User: The target is a hemerythrin domain-containing protein from Sedimenticola.

Target sequence: MQRNQYLRNLSSEHHQALALARDIKKACSTNEQQDALIKRVEAIFVAELLPHFDIEEQTILPALKRVGETSLVTKTLQDHAHLKKLAKSLAEPGSLVAFSSALKEHVRFEERTLFEVCQSVLTDDELATIDSLHRQSER

Starting binder: QNFSRRDIRQFLSRLSILLEFLAARFRRLERAGLASNPEVRRRFLREAGREISEFIPREIARMERRAQ

Backbone model:
Amino acid sequence: MQRNQYLRNLSSEHHQALALARDIKKACSTNEQQDALIKRVEAIFVAELLPHFDIEEQTILPALKRVGETSLVTKTLQDHAHLKKLAKSLAEPGSLVAFSSALKEHVRFEERTLFEVCQSVLTDDELATIDSLHRQSER
Amino acid sequence: QNFSRRDIRQFLSRLSILLEFLAARFRRLERAGLASNPEVRRRFLREAGREISEFIPREIARMERRAQ
């Protein structure tokens, strides 16, 4: 299924999140300076990932809940909470790798399952509203 | 043009997370024995201040765009 035009900007943010996950794994494998890496991940988390989660929670998840996709809503909220918890402990041994893996798996779940269901069960007007709210928040 | 209760809660939630990151960063300086150095403490506060100063107007502008 092609990505609906109204979800493309959120999917673009998913590509950026995957790049971050890859950068974390690479930095950990080369034993690069971890303090600088943690600060960089924290900055991106606050500036980009938290607003991304909030848009999904305000728009996509209520729409999916209305049509009965409660399992997908619960999974998404659990993943967001898990990523928030991991982000607060990045200095703990293994936590950067755990965050990278969790971020990658979460983005893949959203692209492969959540967004595919959104395109299948939400109306064009609902998708357009989601895109409009996202665009307003990013300008 | 009014910010909702949800807008306020989201702003505070994101700020709280930023503050947790800064607190953890200072605790790491303490564990490393670096926080007794006044220059380290001054540099930390300057960095923290810059991050907060960038966060607040960015998030308010984001909320203002949503309220339009």

Expert: All structures and binding effects here are model predictions, so experiments might show something different.

User: Binder R14, on the first helix, lies against target L50, P51 and D54 and forms a salt bridge with D54. Is the R14N variant worth pursuing for binding?

Expert: No, it is predicted to bind far worse, with no reliable placement on the target. Asparagine is short and neutral, so losing arginine's reach and charge may be more than the starting design can absorb.

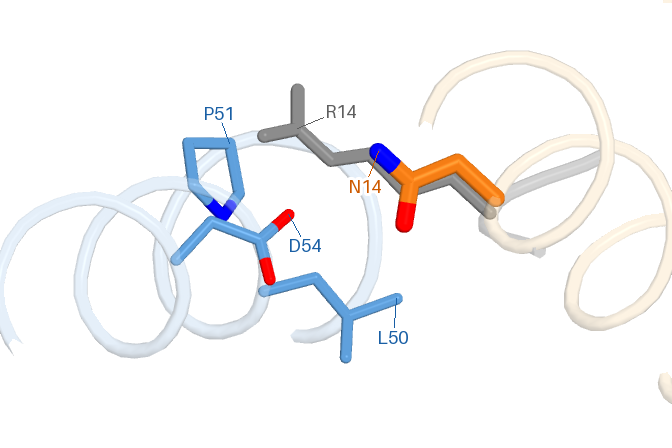
R14N overlaid on the earlier pose near target L50, P51 and D54, with the old side chain gray, the new one orange and target residues blue. The close-ups each come from a single predicted structure, whose polar contacts are dashed; the text counts only contacts that most of the models share.

User: R14K/R28I changes that arginine along with binder R28, which pairs with target D35 and touches A91. Does binding go down?

Expert: Yes, predicted binding drops steeply, and the pose is uncertain. Lysine keeps the charge but has fewer ways to hydrogen-bond, while isoleucine cannot form a salt bridge. Either could be responsible, and the starting design remains the current lead.

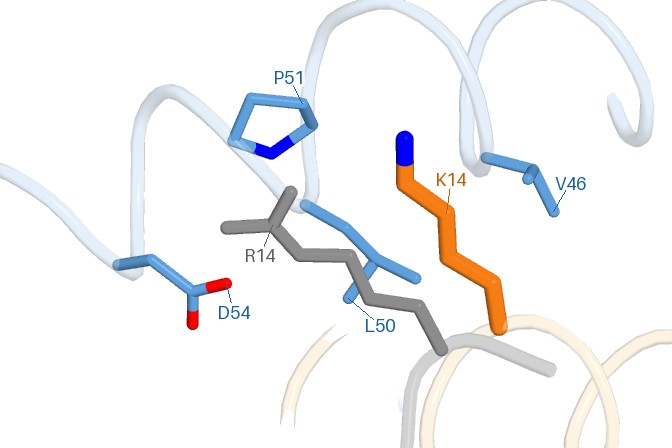
R14K beside target V46, L50, P51 and D54.

User: Binder E20 forms a salt bridge with target K88, and F55, on the second helix, rests on target V46. Is E20Q/F55M likely to make the binder stickier?

Expert: No, likely much less sticky, and the model cannot settle on a bound arrangement. Glutamine removes the charge facing K88, and methionine replaces a rigid ring with a flexible chain. Their effects cannot be separated here.

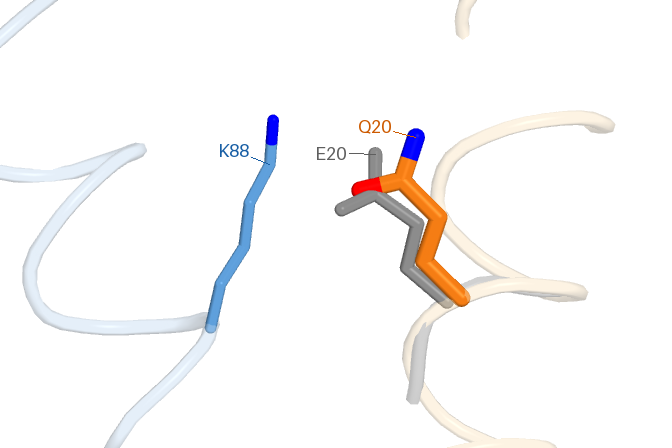
E20Q overlaid on the earlier pose beside target K88.

User: Binder L34 sits in a loop, with no steady target contact. Would L34E be worth keeping for binding?

Expert: Yes, predicted binding improves, and this becomes the current lead. E34 does not engage the target either. Elsewhere, binder R66 gains contact with target Q136, while R14 stops packing against D54 but keeps the salt bridge. Glutamate may suit the loop of this arginine-rich binder, but the contacts offer no clear explanation.

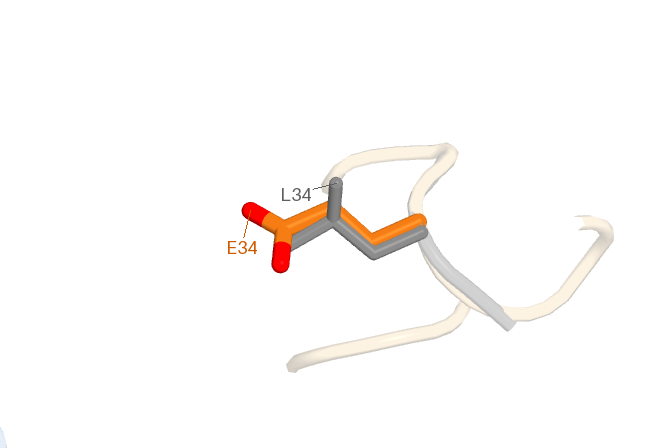
L34E, with no target residue close enough to draw.

User: Binder F26 is on the first helix and has no lasting contact with the target. Does F26Y weaken or strengthen the association?

Expert: Neither, in the prediction. Y26 also stays clear of the target, so its added hydroxyl apparently finds no partner there. The current lead keeps F26.

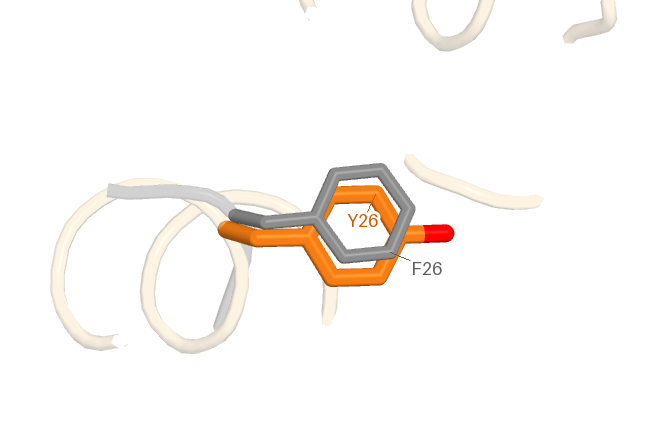
F26Y, with no target residue in drawing range.

User: Binder A24, on the same helix, also lacks a steady contact. Is A24N worth pursuing?

Expert: Not for binding, which is predicted to stay about the same. N24 does form a hydrogen bond to the backbone of target K88. That bond may only replace one with water, for little net gain, and the substitution is left behind.

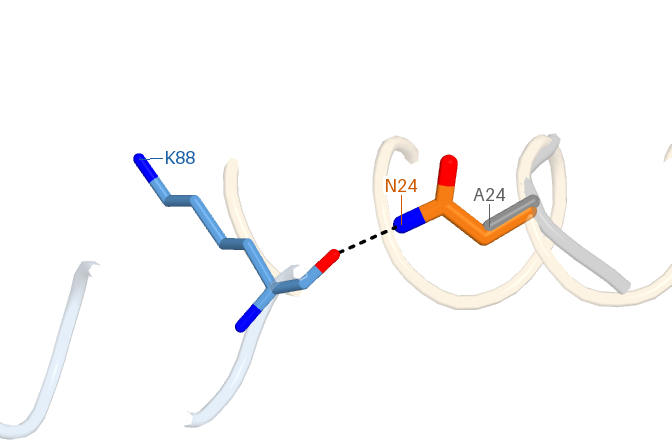
A24N beside target K88.

User: Binder I17 touches target L50, and F21 nestles among target E42, F45, V46, A87 and K88. Does binding fall after I17V/F21M?

Expert: No, it stays roughly level in the model. V17 touches target F45, L50 and K88, and M21 keeps the ring's neighbors. Binder R27 and R28 gain salt bridges with target E92 and D35, while R58 and R66 lose contact with A47 and Q136. The patch seems to accept other nonpolar shapes, at least in this pairing. The current lead stands.

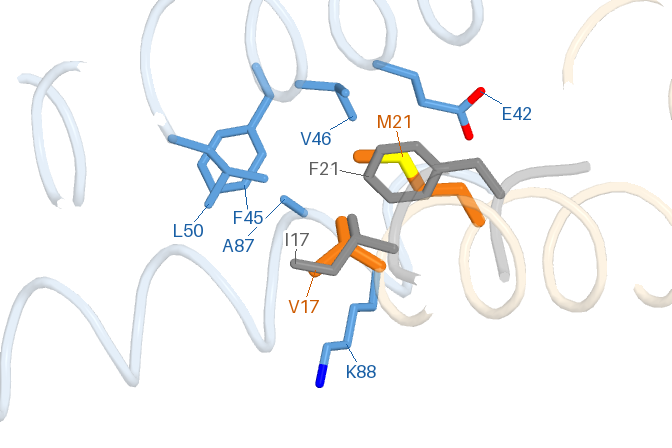
I17V/F21M among target E42, F45, V46, L50, A87 and K88.

User: Binder E59, on the second helix, only grazes target V46. Is E59D likely to make it stickier?

Expert: No, likely less sticky. D59 has no steady target contact, although binder Q10 gains a hydrogen bond to target Q58 and R28 pairs with D35. The contacts do little to explain the decline. Aspartate's weaker preference for helices is one possibility.

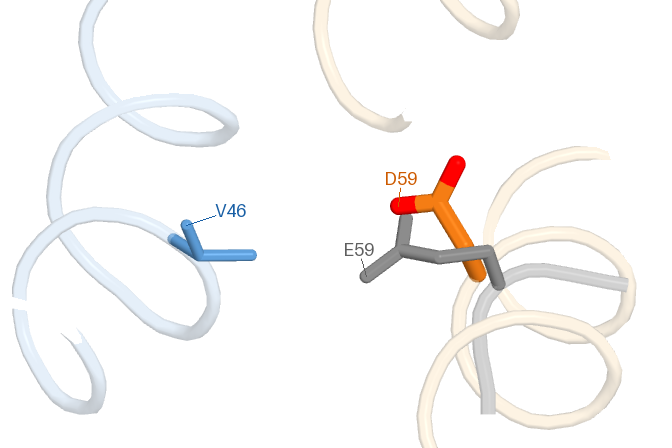
E59D beside target V46.

User: Binder R25 lies against target K39 and forms a salt bridge with E42, while binder S36, in a loop, has no regular contact. Would R25D/S36R be worth adopting?

Expert: No, predicted binding declines sharply, and no dependable pose emerges. Aspartate would put a negative charge near target E42, turning attraction into repulsion. That is a plausible cause, though S36R may contribute.

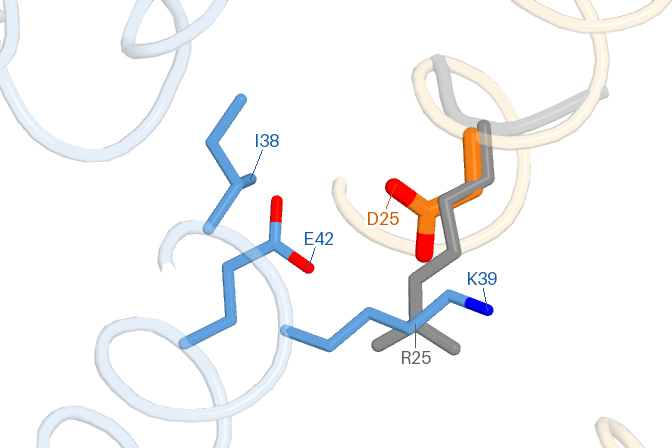
R25D overlaid on the earlier pose near target I38, K39 and E42.

User: Binder N2, in the opening loop, makes no steady contact. In the current lead, R14 touches target L50 and P51 and pairs with D54. Does N2R/R14N weaken or strengthen the association?

Expert: It is predicted to strengthen it, so both substitutions join L34E in the current lead. R2 makes no steady contact, while N14 touches L50 and hydrogen-bonds to D54. Binder I17 gains target F45 and K84, and R28 pairs with D35, though R6 loses Q58 and R66 loses Q136.

R14N alone is predicted to do far worse in the starting design, so its effect seems to depend on the surrounding sequence. N2R restores the net charge, and L34E is now present, but neither is established as the reason.

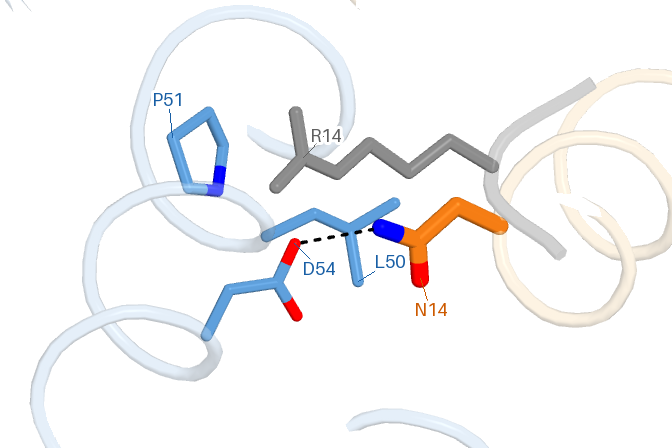
R14N beside target L50, P51 and D54.

User: Binder R43, on the second helix, has no consistent target contact. Is R43E worth pursuing?

Expert: Not for binding, which the model leaves essentially unchanged. E43 also stays off the target, probably explaining why a charge reversal matters so little. The current lead retains R43.

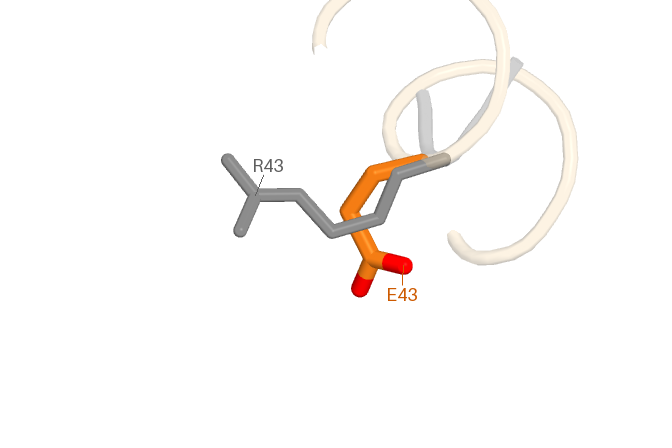
R43E, with no target residue near enough to show.

User: Binder D7, on the first helix, just brushes target Q58, and G49, on the second, has no steady contact. Does binding go down with D7A/G49A?

Expert: Yes, the predicted drop is large. Neither alanine engages the target. Binder R28 loses contact with target I38, and R66 loses its hydrogen bond to Q58. Removing aspartate might unsettle the polar contacts around Q58, or a methyl at position 49 might shift the helices, but the cause is unresolved.

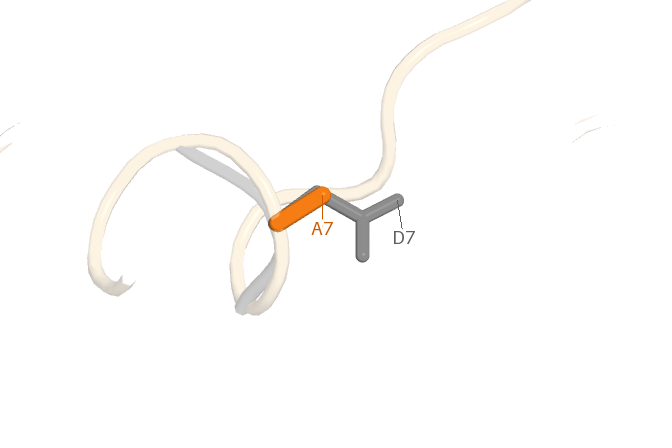
D7A with the old binder overlaid on the new pose and no target residue in range.

User: Binder F21 sits against target E42, F45, V46, A87 and K88, and R25 touches K39 and pairs with E42. Is F21R/R25K likely to be stickier?

Expert: No, likely far less sticky, with no trustworthy pose. Arginine would bring a charge into a largely nonpolar patch, and lysine may pair differently with E42. I suspect the first more, but neither is tested alone.

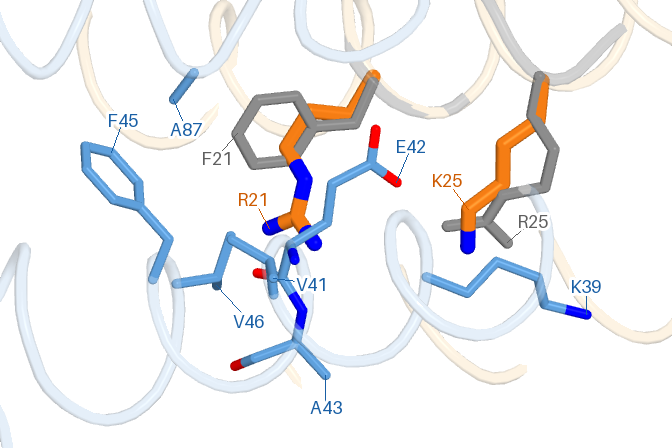
F21R/R25K overlaid on the earlier pose near target K39, V41, E42, A43, F45, V46 and A87.

User: Binder Q10 touches and hydrogen-bonds to target D54, while binder E59 places a like charge near that aspartate. Would Q10N/E59Y be worth keeping?

Expert: No, binding is expected to decline. N10 loses D54 and only skims target Q58. Y59 hydrogen-bonds to D54, and binder R62 gains contact with target S137. Relieving the repulsion looks helpful, so the shorter reach at position 10 may be the cost, though tyrosine could carry its own penalty.

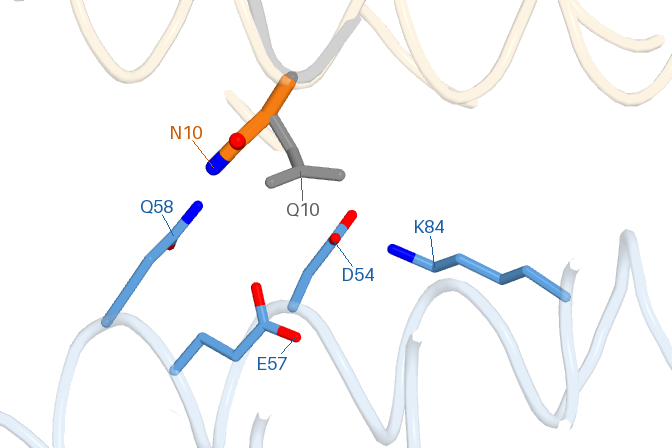
Q10N near target D54, E57, Q58 and K84.

User: Binder R66, near the end of the second helix, hydrogen-bonds to target Q58 and lies against S137. Does R66A weaken or strengthen the association?

Expert: It weakens it greatly in the prediction, leaving the pose in doubt. Alanine has neither the length nor the hydrogen-bond donors to span those residues. Since this is the only substitution, R66 looks like an important anchor.

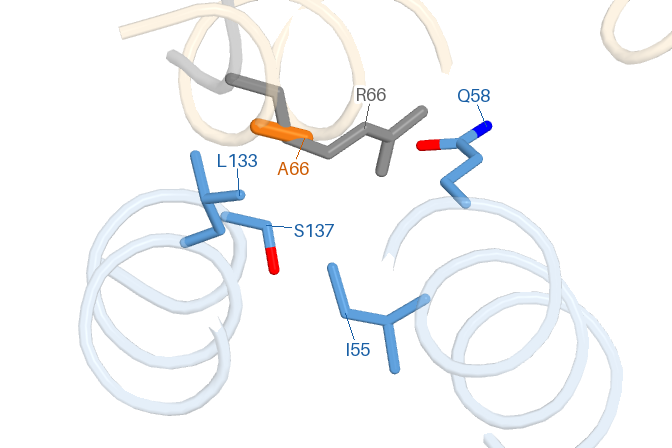
R66A overlaid on the earlier pose near target I55, Q58, L133 and S137.

User: Binder S16 and A61, one on each helix, have no steady target contacts. Is S16E/A61G worth pursuing?

Expert: Yes, it is predicted to bind better, and both enter the current lead. Neither new residue engages the target. Binder R6 regains target Q58 and E59 no longer sits close to D54, while I17 loses F45 and R28 loses I38. A small repositioning may ease charge repulsion, but the contacts cannot assign credit to either substitution.

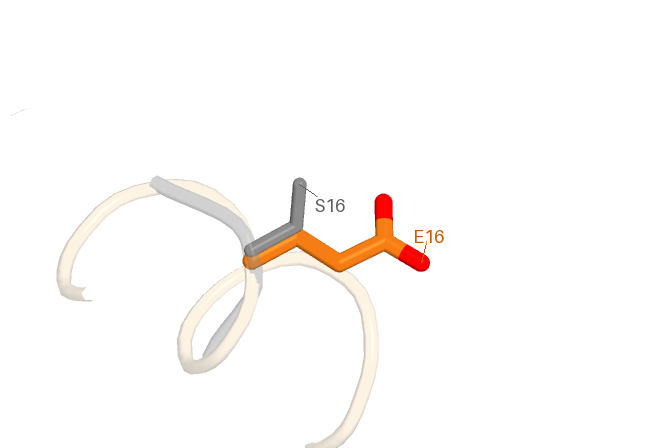
S16E, with no target residue close enough to appear.

User: Binder F21 still contacts target E42, F45, V46, A87 and K88, and F55 rests on V46. Does binding fall with F21H/F55W?

Expert: Yes, it falls a long way in the model. H21 touches E42 and hydrogen-bonds to the backbone of A87, but loses the packing on F45, V46 and K88. W55 still touches V46. Despite a few gains elsewhere, the salt bridges from binder E20 to target K88 and binder E47 to target K39 disappear. Histidine may be too polar for this patch, although tryptophan's bulk could also displace the binder.

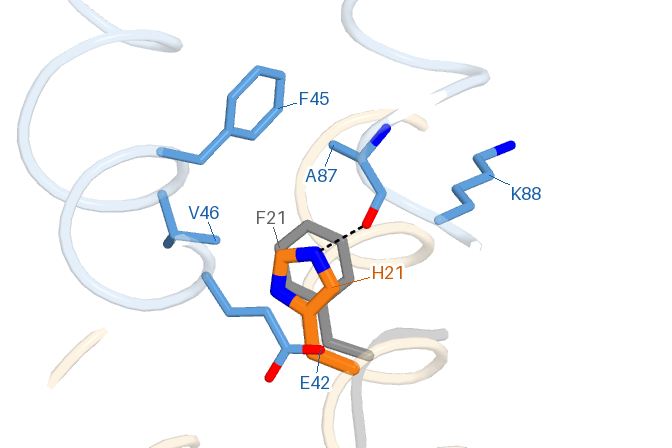
F21H among target E42, F45, V46, A87 and K88.

User: Which design comes out best, and what does this target want from a binder?

Expert: The best carries N2R/R14N/S16E/L34E/A61G. It is predicted to bind far better than the start, with a confidently modelled interface.

Final binder: QRFSRRDIRQFLSNLEILLEFLAARFRRLERAGEASNPEVRRRFLREAGREISEFIPREIGRMERRAQ

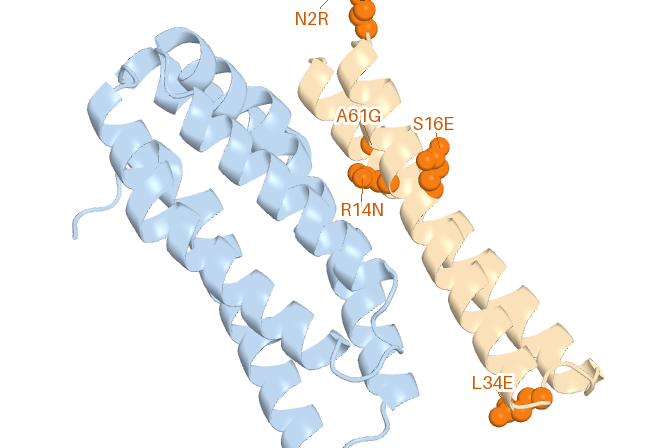
The final complex, with the target pale blue, the binder pale orange and side chains that differ from the start as orange spheres.

The predictions favor a nonpolar center. Binder I17, F21 and F55 cover the target patch around F45, V46, L50 and A87. Phenylalanine or methionine fits at position 21, whereas variants with arginine or histidine there fare badly, each alongside another substitution.

Around that center, they favor complementary charges: binder E20 and E47 facing target K88 and K39, and binder R25 and R62 facing target E42 and E138. Target D54 and Q58 are met by hydrogen-bonding side chains at binder positions 7, 10, 14 and 66, while binder R65 reaches the backbone of target Q136 and S137. Position 14 can hold arginine or, in a suitable background, asparagine.

The predictions argue against trimming R66 or shortening E59 to aspartate and, less directly, against removing the charges at E20 and R25. Of the retained substitutions, only N14 steadily touches the target, so positions outside the interface deserve attention too, while an added hydrogen bond need not improve predicted binding.